The binder covers a largely helical surface of the Paenibacillus flagellar protein FliT, where nonpolar side chains lie among charged and polar ones. All structures and binding effects described here are predicted by computation, and none is measured.

Target sequence: MDNPIVTLKCATDKIMKGLNELSYEELEQFIEDREKLINMLPDFFETHSITLEDKNDLEYILNYDIALQDRMNHLKAEAAIWLAQRSVAKSQRNAYDSKYSSDSVLMDKRE

Starting antibody Fv: VH: QVQLVQSGAEVKKPGASVKVSCKAFGYTFTWQLIHWVRQAPGQGLEWVGWIYPLADITNYAQKFQGRVTMTRDTSISTAYMELSRLRSDDTAVYYCARAKPLQRYFDIWGQGTMVTVSS VL: DIQMTQSPSSVSASVGDRVTIACRASESVSYSLNWYQQRPGKAPQLLIYAALFLQSGVPSRFSGSGSGTDFTLTINSLQPEDFATYYCQQGRSLHLTFGGGTKLEIK

Predicted complex (target, then binder):
């Protein structure tokens, strides 16, 4: 296994170049991949010493957490709001369809 | 079971220092940040700072710069917060709390350590 | 630092009531706003993260809304265990800050 910090730094630099253009799914995948790399760090450093360069690279990566968290929260919130609006519209349509079954149209036109 | 267990209550005089410990159980200590948050009696919550235990990377609130030092011992999964030049308004319960990287909220909290500073 | 202002500082309510608690940030925190419940003598517990999302195990009577500078925690149909102090916390800036708290008391 190459040093996971090097991989993580390269991946972070790449994602940050296009951060605002990522879909929710793309950013979620990056976060999952990032978590896997972070979870490898303890095992990697059982057999390797953490260098000053490694510490500086980790600090650099962690400083982007603010921007990454902000973008993820934004995309999650937008998706949640969209789904809630779609769910309300679907419930209104289902209530209407249920009221007027396939055997007849009982829609109240008395208005 | 994931938990954070803190050292016992401390009584100190003004001008002294205090060092509070926070031992992690049930997860890999070096994977996640440890934050410190304090609460003066009858008051709200105040963030002190965080440490990333893997690499001893720290960040402190401006108010505590120069008086607080956060350290850890990875061999015993324990984080420490030391506050120096204590004053009476440092009297508070000090909590440690866990946050995943990229998560700027606290999902697991220690039970708290009361630090009393009295002349 | 980003200043967080909660209102009201305290509220009295009865079991079954609906309560709302407001949190205002001195500058935009986008959706990076979290809510905690603290029962007397206990550590705080996470209720809502990223403004909108319930933490695992939190009852659905709790909900969060808002973005930017203005946020609301809503508790529908209060239960006896909900009488506690509630704090908002922004995670947007390098230095985290909490609101002053809202104490929810039984009427």
């Amino acid at each position: 296994m190459d040093n996971p910090i090097v991989t993580l730094k390269c991946a972070t630099d790449k994602i940050m170049k296009g951060l605002n253009e990522l879909s929710y799914e793309e950013l979620e995948q990056f976060i999952e991949d990032r978590e896997k790399l972070i979870n490898m760090l303890p095992d990697f450093f059982e057999t390797h010493s953490i260098t000053l360069e490694d510490k500086n690279d980790l600090e650099y990566i962690l400083n982007y957490d603010i921007a990454l968290q902000d973008r993820m929260n934004h995309l999650k919130a937008e998706a949640a709001i969209w789904l809630a609006q779609r769910s309300v519209a679907k419930s209104q349509r289902n209530a209407y369809d249920s009221k007027y079954s396939s055997d007849s149209v009982l829609m109240d036109k008395r208005e | 079971q994931v938990q954070l267990v803190q050292s016992g209550a401390e009584v100190k005089k003004p001008g002294a220092s205090v060092k509070v410990s926070c031992k992690a159980f049930g997860y890999t200590f070096t994977w996640q940040l440890i934050h410190w948050v304090r609460q003066a009696p009858g008051q709200g919550l105040e963030w002190v700072g965080w440490i990333y235990p893997l690499a001893d990377i720290t960040n402190y609130a401006q108010k505590f710069q120069g008086r607080v030092t956060m350290t850890r011992d990875t061999s015993i999964s324990t984080a420490y917060m030391e506050l120096s030049r204590l004053r009476s308004d440092d009297t508070a319960v000090y909590y440690c709390a866990r946050a995943k990287p990229l998560q700027r909220y606290f999902d697991i909290w220690g039970q708290g350590t009361m630090v009393t500073v009295s002349s | 630092d980003i200043q967080m202002t909660q209102s009201p500082s305290s509220v009295s309510a009865s079991v079954g009531d609906r309560v709302t608690i407001a949190c205002r940030a001195s500058e935009s925190v986008s959706y990076s706003l979290n809510w905690y419940q603290q029962r007397p003598g206990k550590a705080p517990q996470l209720l809502i993260y990223a403004a909108l999302f319930l933490q695992s195990g939190v009852p659905s009577r709790f909900s969060g809304s808002g973005s930017g500078t203005d946020f609301t925690l809503t508790i529908n149909s209060l239960q006896p265990e909900d009488f506690a102090t509630y704090y908002c916390q922004q995670g947007r800036s390098l230095h985290l800050t909490f609101g002053g708290g809202t104490k929810l008391e039984i009427k």

Numbering is sequential along each chain, with no antibody scheme applied. Binder residues are marked VH or VL, and unmarked residues belong to FliT.

## Trial 1: VH Y105->E, VL S30->N

VH Y105 in CDR-H3 has no stable target contact, while VL S30 in CDR-L1 hydrogen-bonds to D70. The pair is predicted to boost binding and is carried forward. VL N30 keeps the bond and also packs against D70, while VH E105 only grazes Q69. The added packing may help, but neither mutation is tested alone.

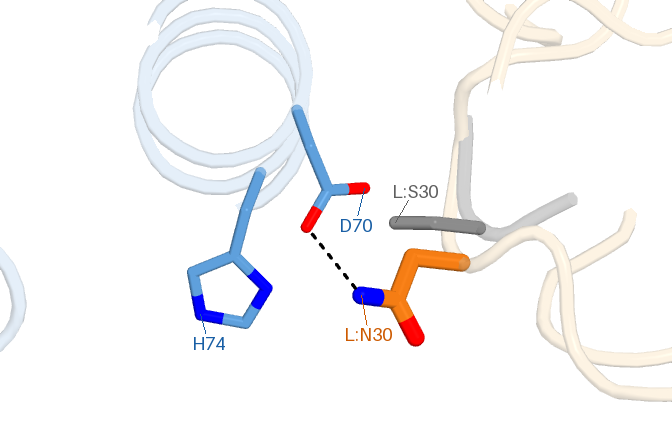
VL S30->N with D70 and H74, showing the old side chain in gray, the new in orange and target residues in blue. Dashes in these pictures mark polar contacts in a single prediction; some don't hold up in repeat predictions, and the text doesn't count them.

## Trial 2: VL Y31->K, VL L94->G

VL Y31 in CDR-L1 rests on H74 and A77, and VL L94 in CDR-L3 on I66. The variant comes out far behind the best design so far in the prediction. It cannot be placed reliably on FliT, so lost packing at either site is only a possible cause.

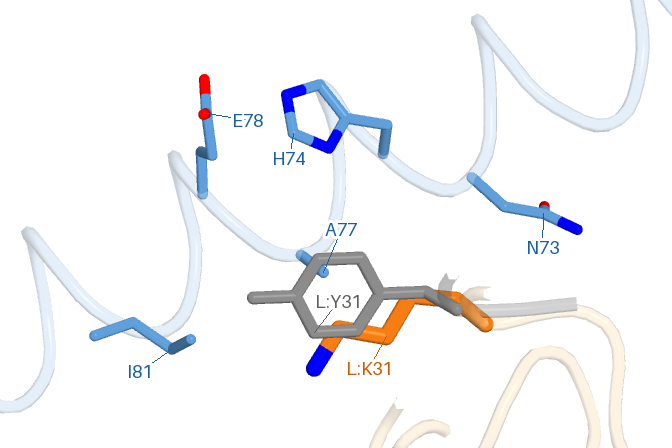
VL Y31->K with N73, H74, A77, E78 and I81.

## Trial 3: VH L54->R

VH L54 in CDR-H2 lies against L41. Arginine is predicted to diminish binding greatly. No dependable binding geometry emerges, but a charged group probably suits this nonpolar patch poorly.

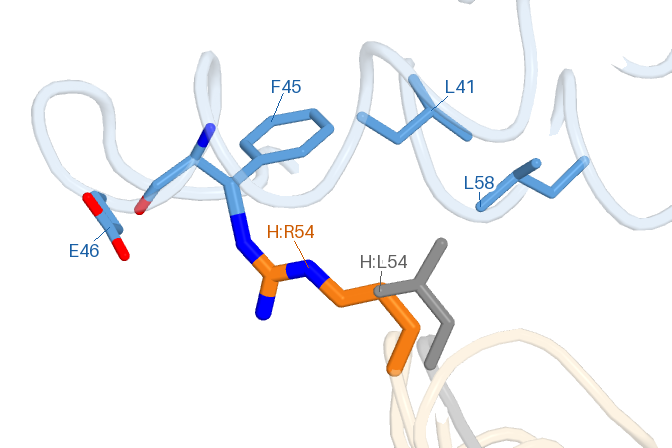
VH L54->R with L41, F45, E46 and L58.

## Trial 4: VH L102->Y

VH L102 in CDR-H3 touches I31, R34, D65 and L68, and its backbone hydrogen-bonds to Q69. Tyrosine comes out about level in the prediction and is not kept. It retains I31, R34 and D65 but loses L68 and the backbone bond, losses that its larger surface may offset.

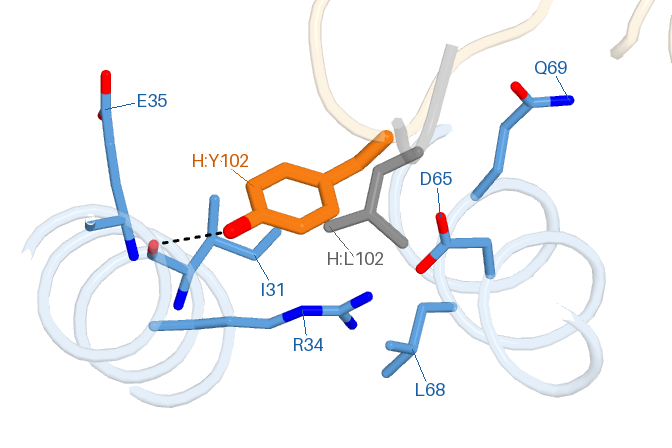
VH L102->Y with I31, R34, D65, L68 and Q69.

## Trial 5: VH I57->Y

VH I57 in CDR-H2 packs against L58, E59 and L62. Tyrosine is inferior by the score. Its contacts are uncertain, though the ring may be too bulky to sit against this helix.

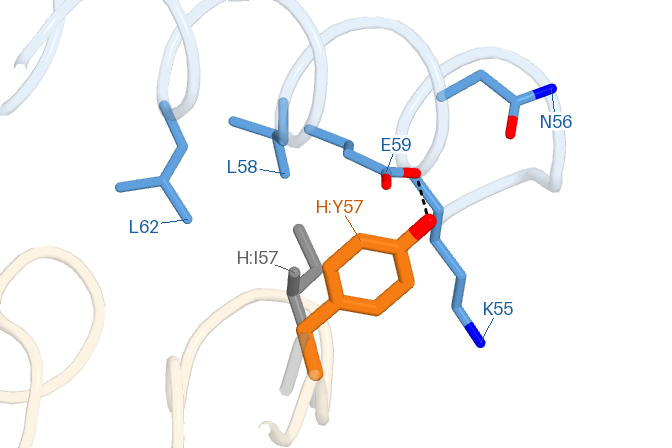
VH I57->Y with K55, N56, L58, E59 and L62.

## Trial 6: VH I57->Y, VL F53->E

The same VH mutation is paired with one at VL F53, a CDR-L2 residue covering K76, A77 and A80. Together they fall far behind in the prediction, with no reliable placement. The drop exceeds that for VH I57->Y alone, suggesting a further cost to exchanging the VL ring for an acid.

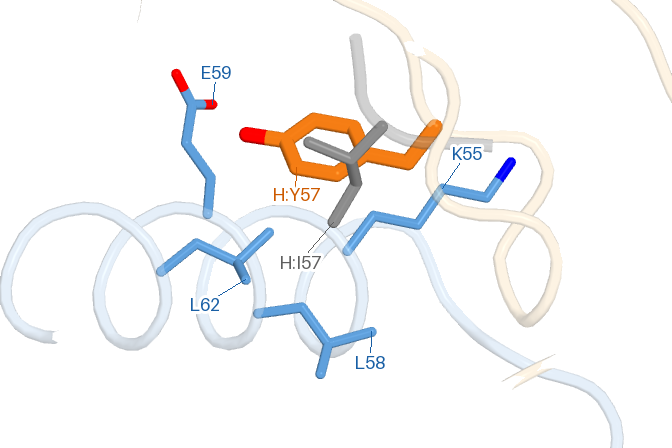
VH I57->Y with K55, L58, E59 and L62.

## Trial 7: VL F53->D, VL R92->E

VL F53 covers K76, A77 and A80, while VL R92 in CDR-L3 packs against D70 and forms a salt bridge with it. The mutations are predicted to diminish binding. VL D53 gains a salt bridge to K76 but gives up the ring's packing, and VL E92 puts a negative charge near D70. Lost packing and repulsion probably outweigh the new bridge, in unknown shares.

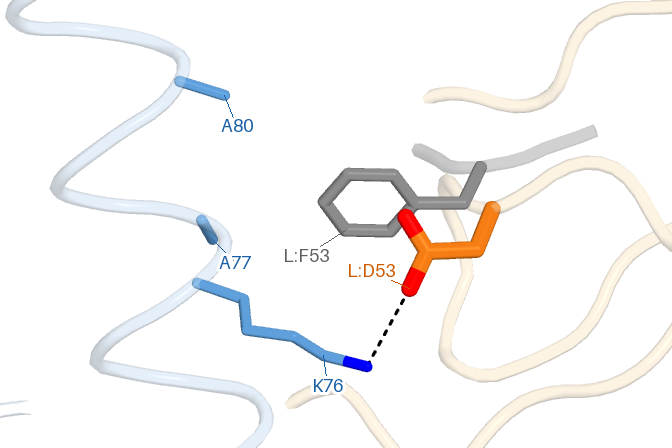
VL F53->D with K76, A77 and A80.

## Trial 8: VL N30->H

VL N30 packs against D70 and hydrogen-bonds to it. Histidine leaves predicted binding essentially unchanged, so asparagine stays. It makes the same contacts, suggesting that either polar side chain can serve here.

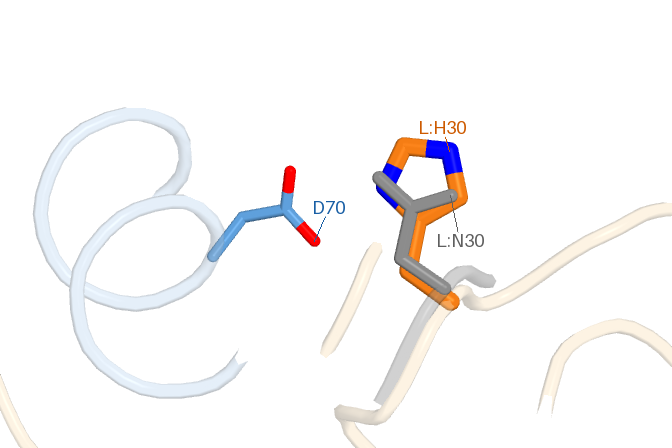
VL N30->H with D70.

## Trial 9: VH A55->W, VL S32->K

VH A55 in CDR-H2 just brushes K55 and L58, and VL S32 in CDR-L1 hydrogen-bonds to N73. By the score, this variant is far inferior. Its position on FliT is unresolved, but enlarging either small residue could crowd the interface.

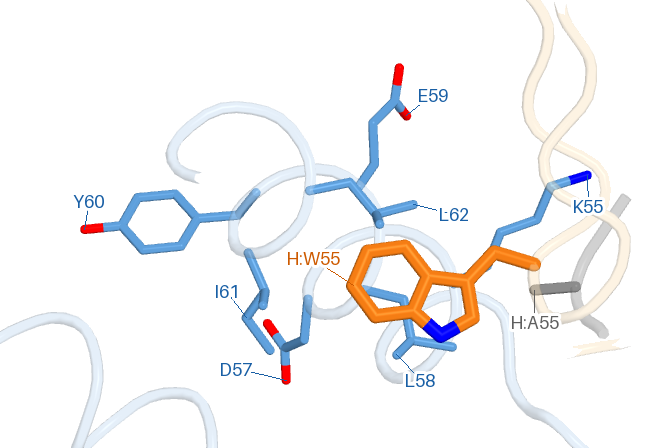
VH A55->W, laid onto the earlier design's pose, with nearby target residues including K55, L58, E59 and L62.

## Trial 10: VH L54->F, VL Y31->F

VH L54 contacts L41, and VL Y31 contacts H74 and A77. The pair roughly ties with the best design so far in the prediction and is not kept. VH F54 adds contact with F45 and L58, and VL F31 with N73 and I81. Both rings appear tolerated, although opposing effects could cancel, and the wider contact brings no evident gain.

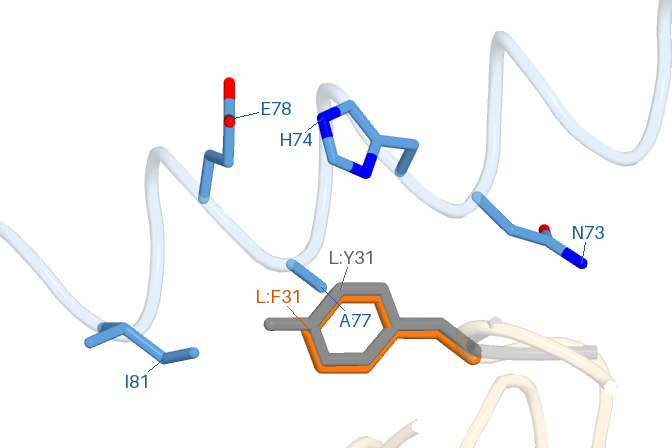
VL Y31->F with N73, H74, A77, E78 and I81.

## Trial 11: VH W31->K

VH W31 in CDR-H1 leans on N39. Lysine comes out ahead in the prediction and is carried forward. It also touches N39, while VH W50 gains contact with L62, VH Q103 meets Q69, and VH L102 loses its backbone bond to Q69. A flexible, charged side chain may suit the polar N39 better than a bulky ring, though the shifts elsewhere could also matter.

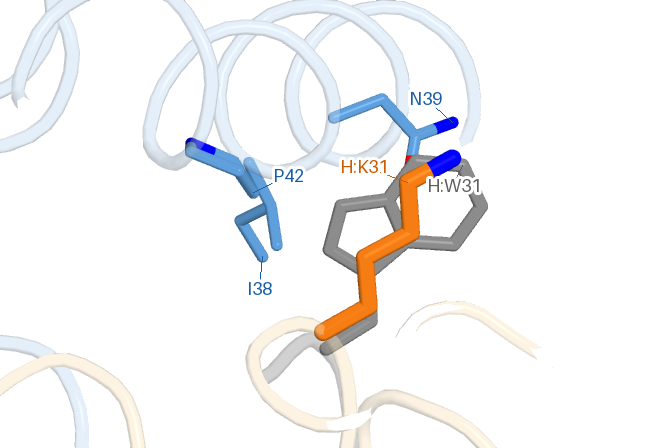
VH W31->K with I38, N39 and P42.

## Trial 12: VH T28->S, VL Y31->L

VH T28 in CDR-H1 makes no lasting contact, whereas VL Y31 now spans N73, H74, A77 and I81 and hydrogen-bonds to E78. The pair is predicted to diminish binding sharply. VH S28 remains unengaged, and VL L31 reaches only N73. Loss of the ring is the likelier cause, although this trial does not isolate it.

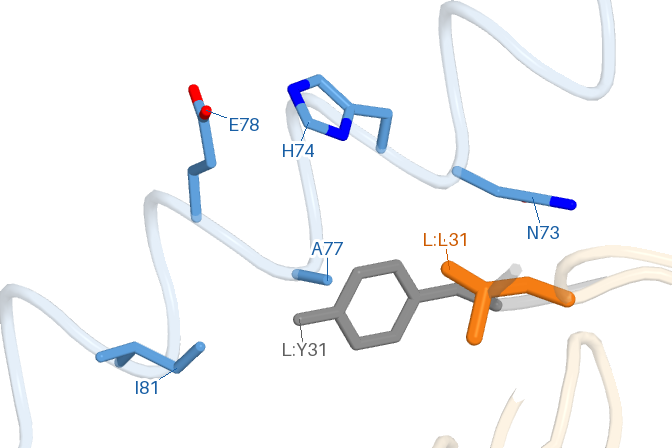
VL Y31->L with N73, H74, A77, E78 and I81.

## Trial 13: VH D107->K

VH D107 in CDR-H3 has no persistent contact with FliT. The charge reversal is far superior by the score and is carried forward. VH K107 also stays off the target, but VH K100 gains packing and a salt bridge with E35, and VH K31 reaches P42. The benefit seems indirect: removing the acid may free VH K100, or added positive charge may complement the acidic target.

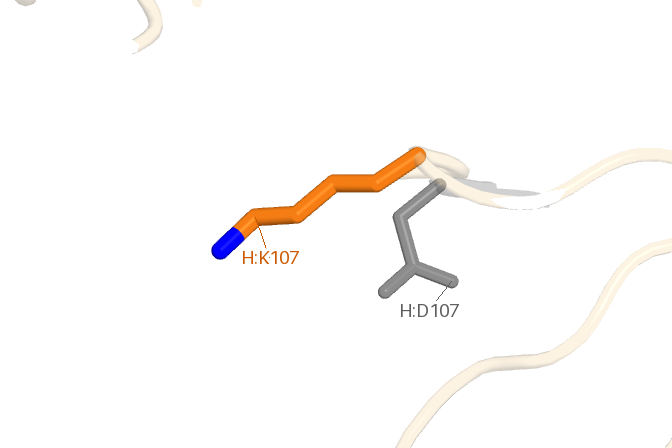
VH D107->K, with no target residue close enough to draw.

## Trial 14: VL Y31->M

VL Y31 still lies across N73, H74, A77 and I81 and bonds to E78. Methionine comes out far behind in the prediction. It keeps only N73 and A77, while VL N30 loses its bond to H74 and VL L52 its contact with I81. A flexible chain apparently cannot replace a broad, flat ring, consistent with the earlier variants here.

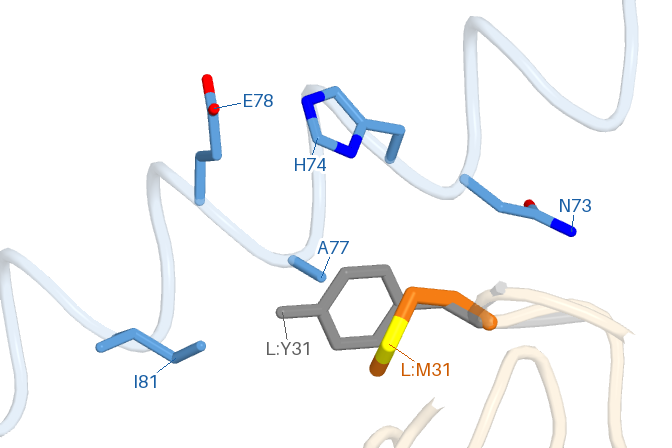
VL Y31->M with N73, H74, A77, E78 and I81.

## Trial 15: VH Q32->A, VH L54->D

VH Q32 in CDR-H1 lacks a stable contact, while VH L54 sits against L41 and F45. The variant is far inferior by the score. VH A32 stays unengaged, and VH D54 touches P42 and F45 but leaves L41. As with arginine, charge on this nonpolar patch is the probable fault, though VH Q32->A may contribute.

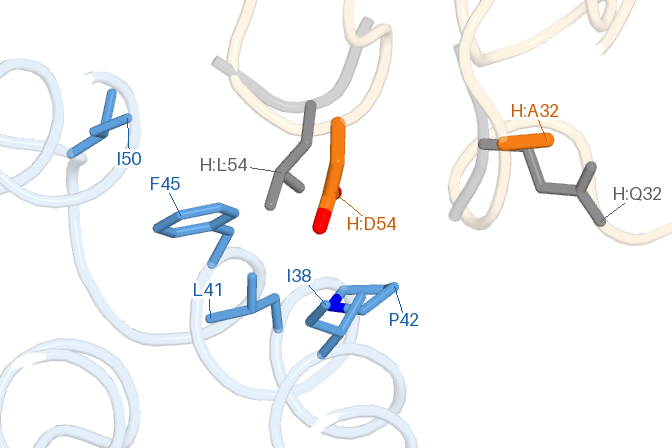
VH L54->D and VH Q32->A with I38, L41, P42, F45 and I50.

## Trial 16: VH A55->I

VH A55 makes glancing contact with I50, K55 and L58. Isoleucine is predicted to diminish binding. It packs against F45, K55 and L58, but VH K31 loses its packing with P42, as does VH K100 with E35. The extra bulk may shift the neighbouring loops.

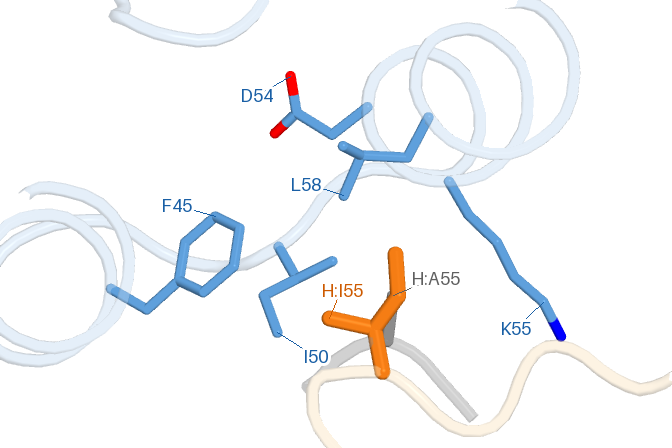
VH A55->I with F45, I50, D54, K55 and L58.

## The best design and what the predictions favor

The best design overall is that of trial 13, carrying VH W31->K, VH Y105->E, VH D107->K and VL S30->N. It comes out far ahead of the start in the prediction, and its interface is modelled with confidence.

Final Fv: VH: QVQLVQSGAEVKKPGASVKVSCKAFGYTFTKQLIHWVRQAPGQGLEWVGWIYPLADITNYAQKFQGRVTMTRDTSISTAYMELSRLRSDDTAVYYCARAKPLQREFKIWGQGTMVTVSS VL: DIQMTQSPSSVSASVGDRVTIACRASESVNYSLNWYQQRPGKAPQLLIYAALFLQSGVPSRFSGSGSGTDFTLTINSLQPEDFATYYCQQGRSLHLTFGGGTKLEIK

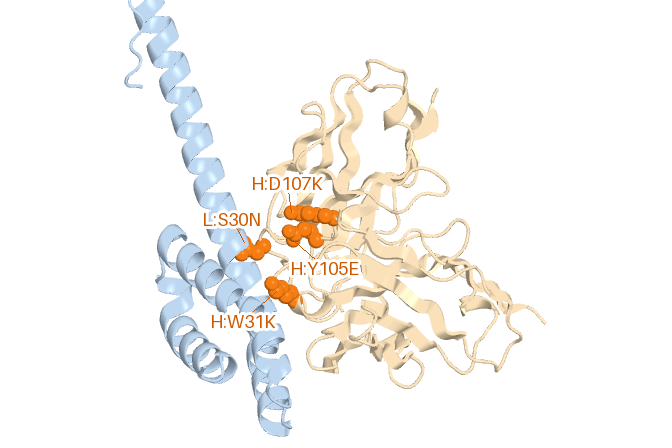
The whole final complex, with FliT in pale blue, the binder in pale orange and side chains that differ from the start as orange spheres.

In VH, the predictions favor nonpolar CDR-H2 residues against L41, F45, L58 and L62: leucine or possibly phenylalanine at VH 54, a small alanine at VH 55 and isoleucine at VH 57. Leucine or tyrosine at VH 102 covers I31 and D65. Lysine is favored at VH 31 and at VH 107, where it accompanies a salt bridge from VH K100 to E35.

In VL, they favor aromatic rings at VL 31 and probably VL 53, along the helix from N73 to I81. D70 is met by a hydrogen-bonding asparagine or histidine at VL 30 and by arginine at VL 92.

The predictions argue against charge at VH 54, added bulk at VH 55 or VH 57, and a nonaromatic residue at VL 31. On the weaker evidence of paired mutations, they also disfavor acids at VL 53 and VL 92.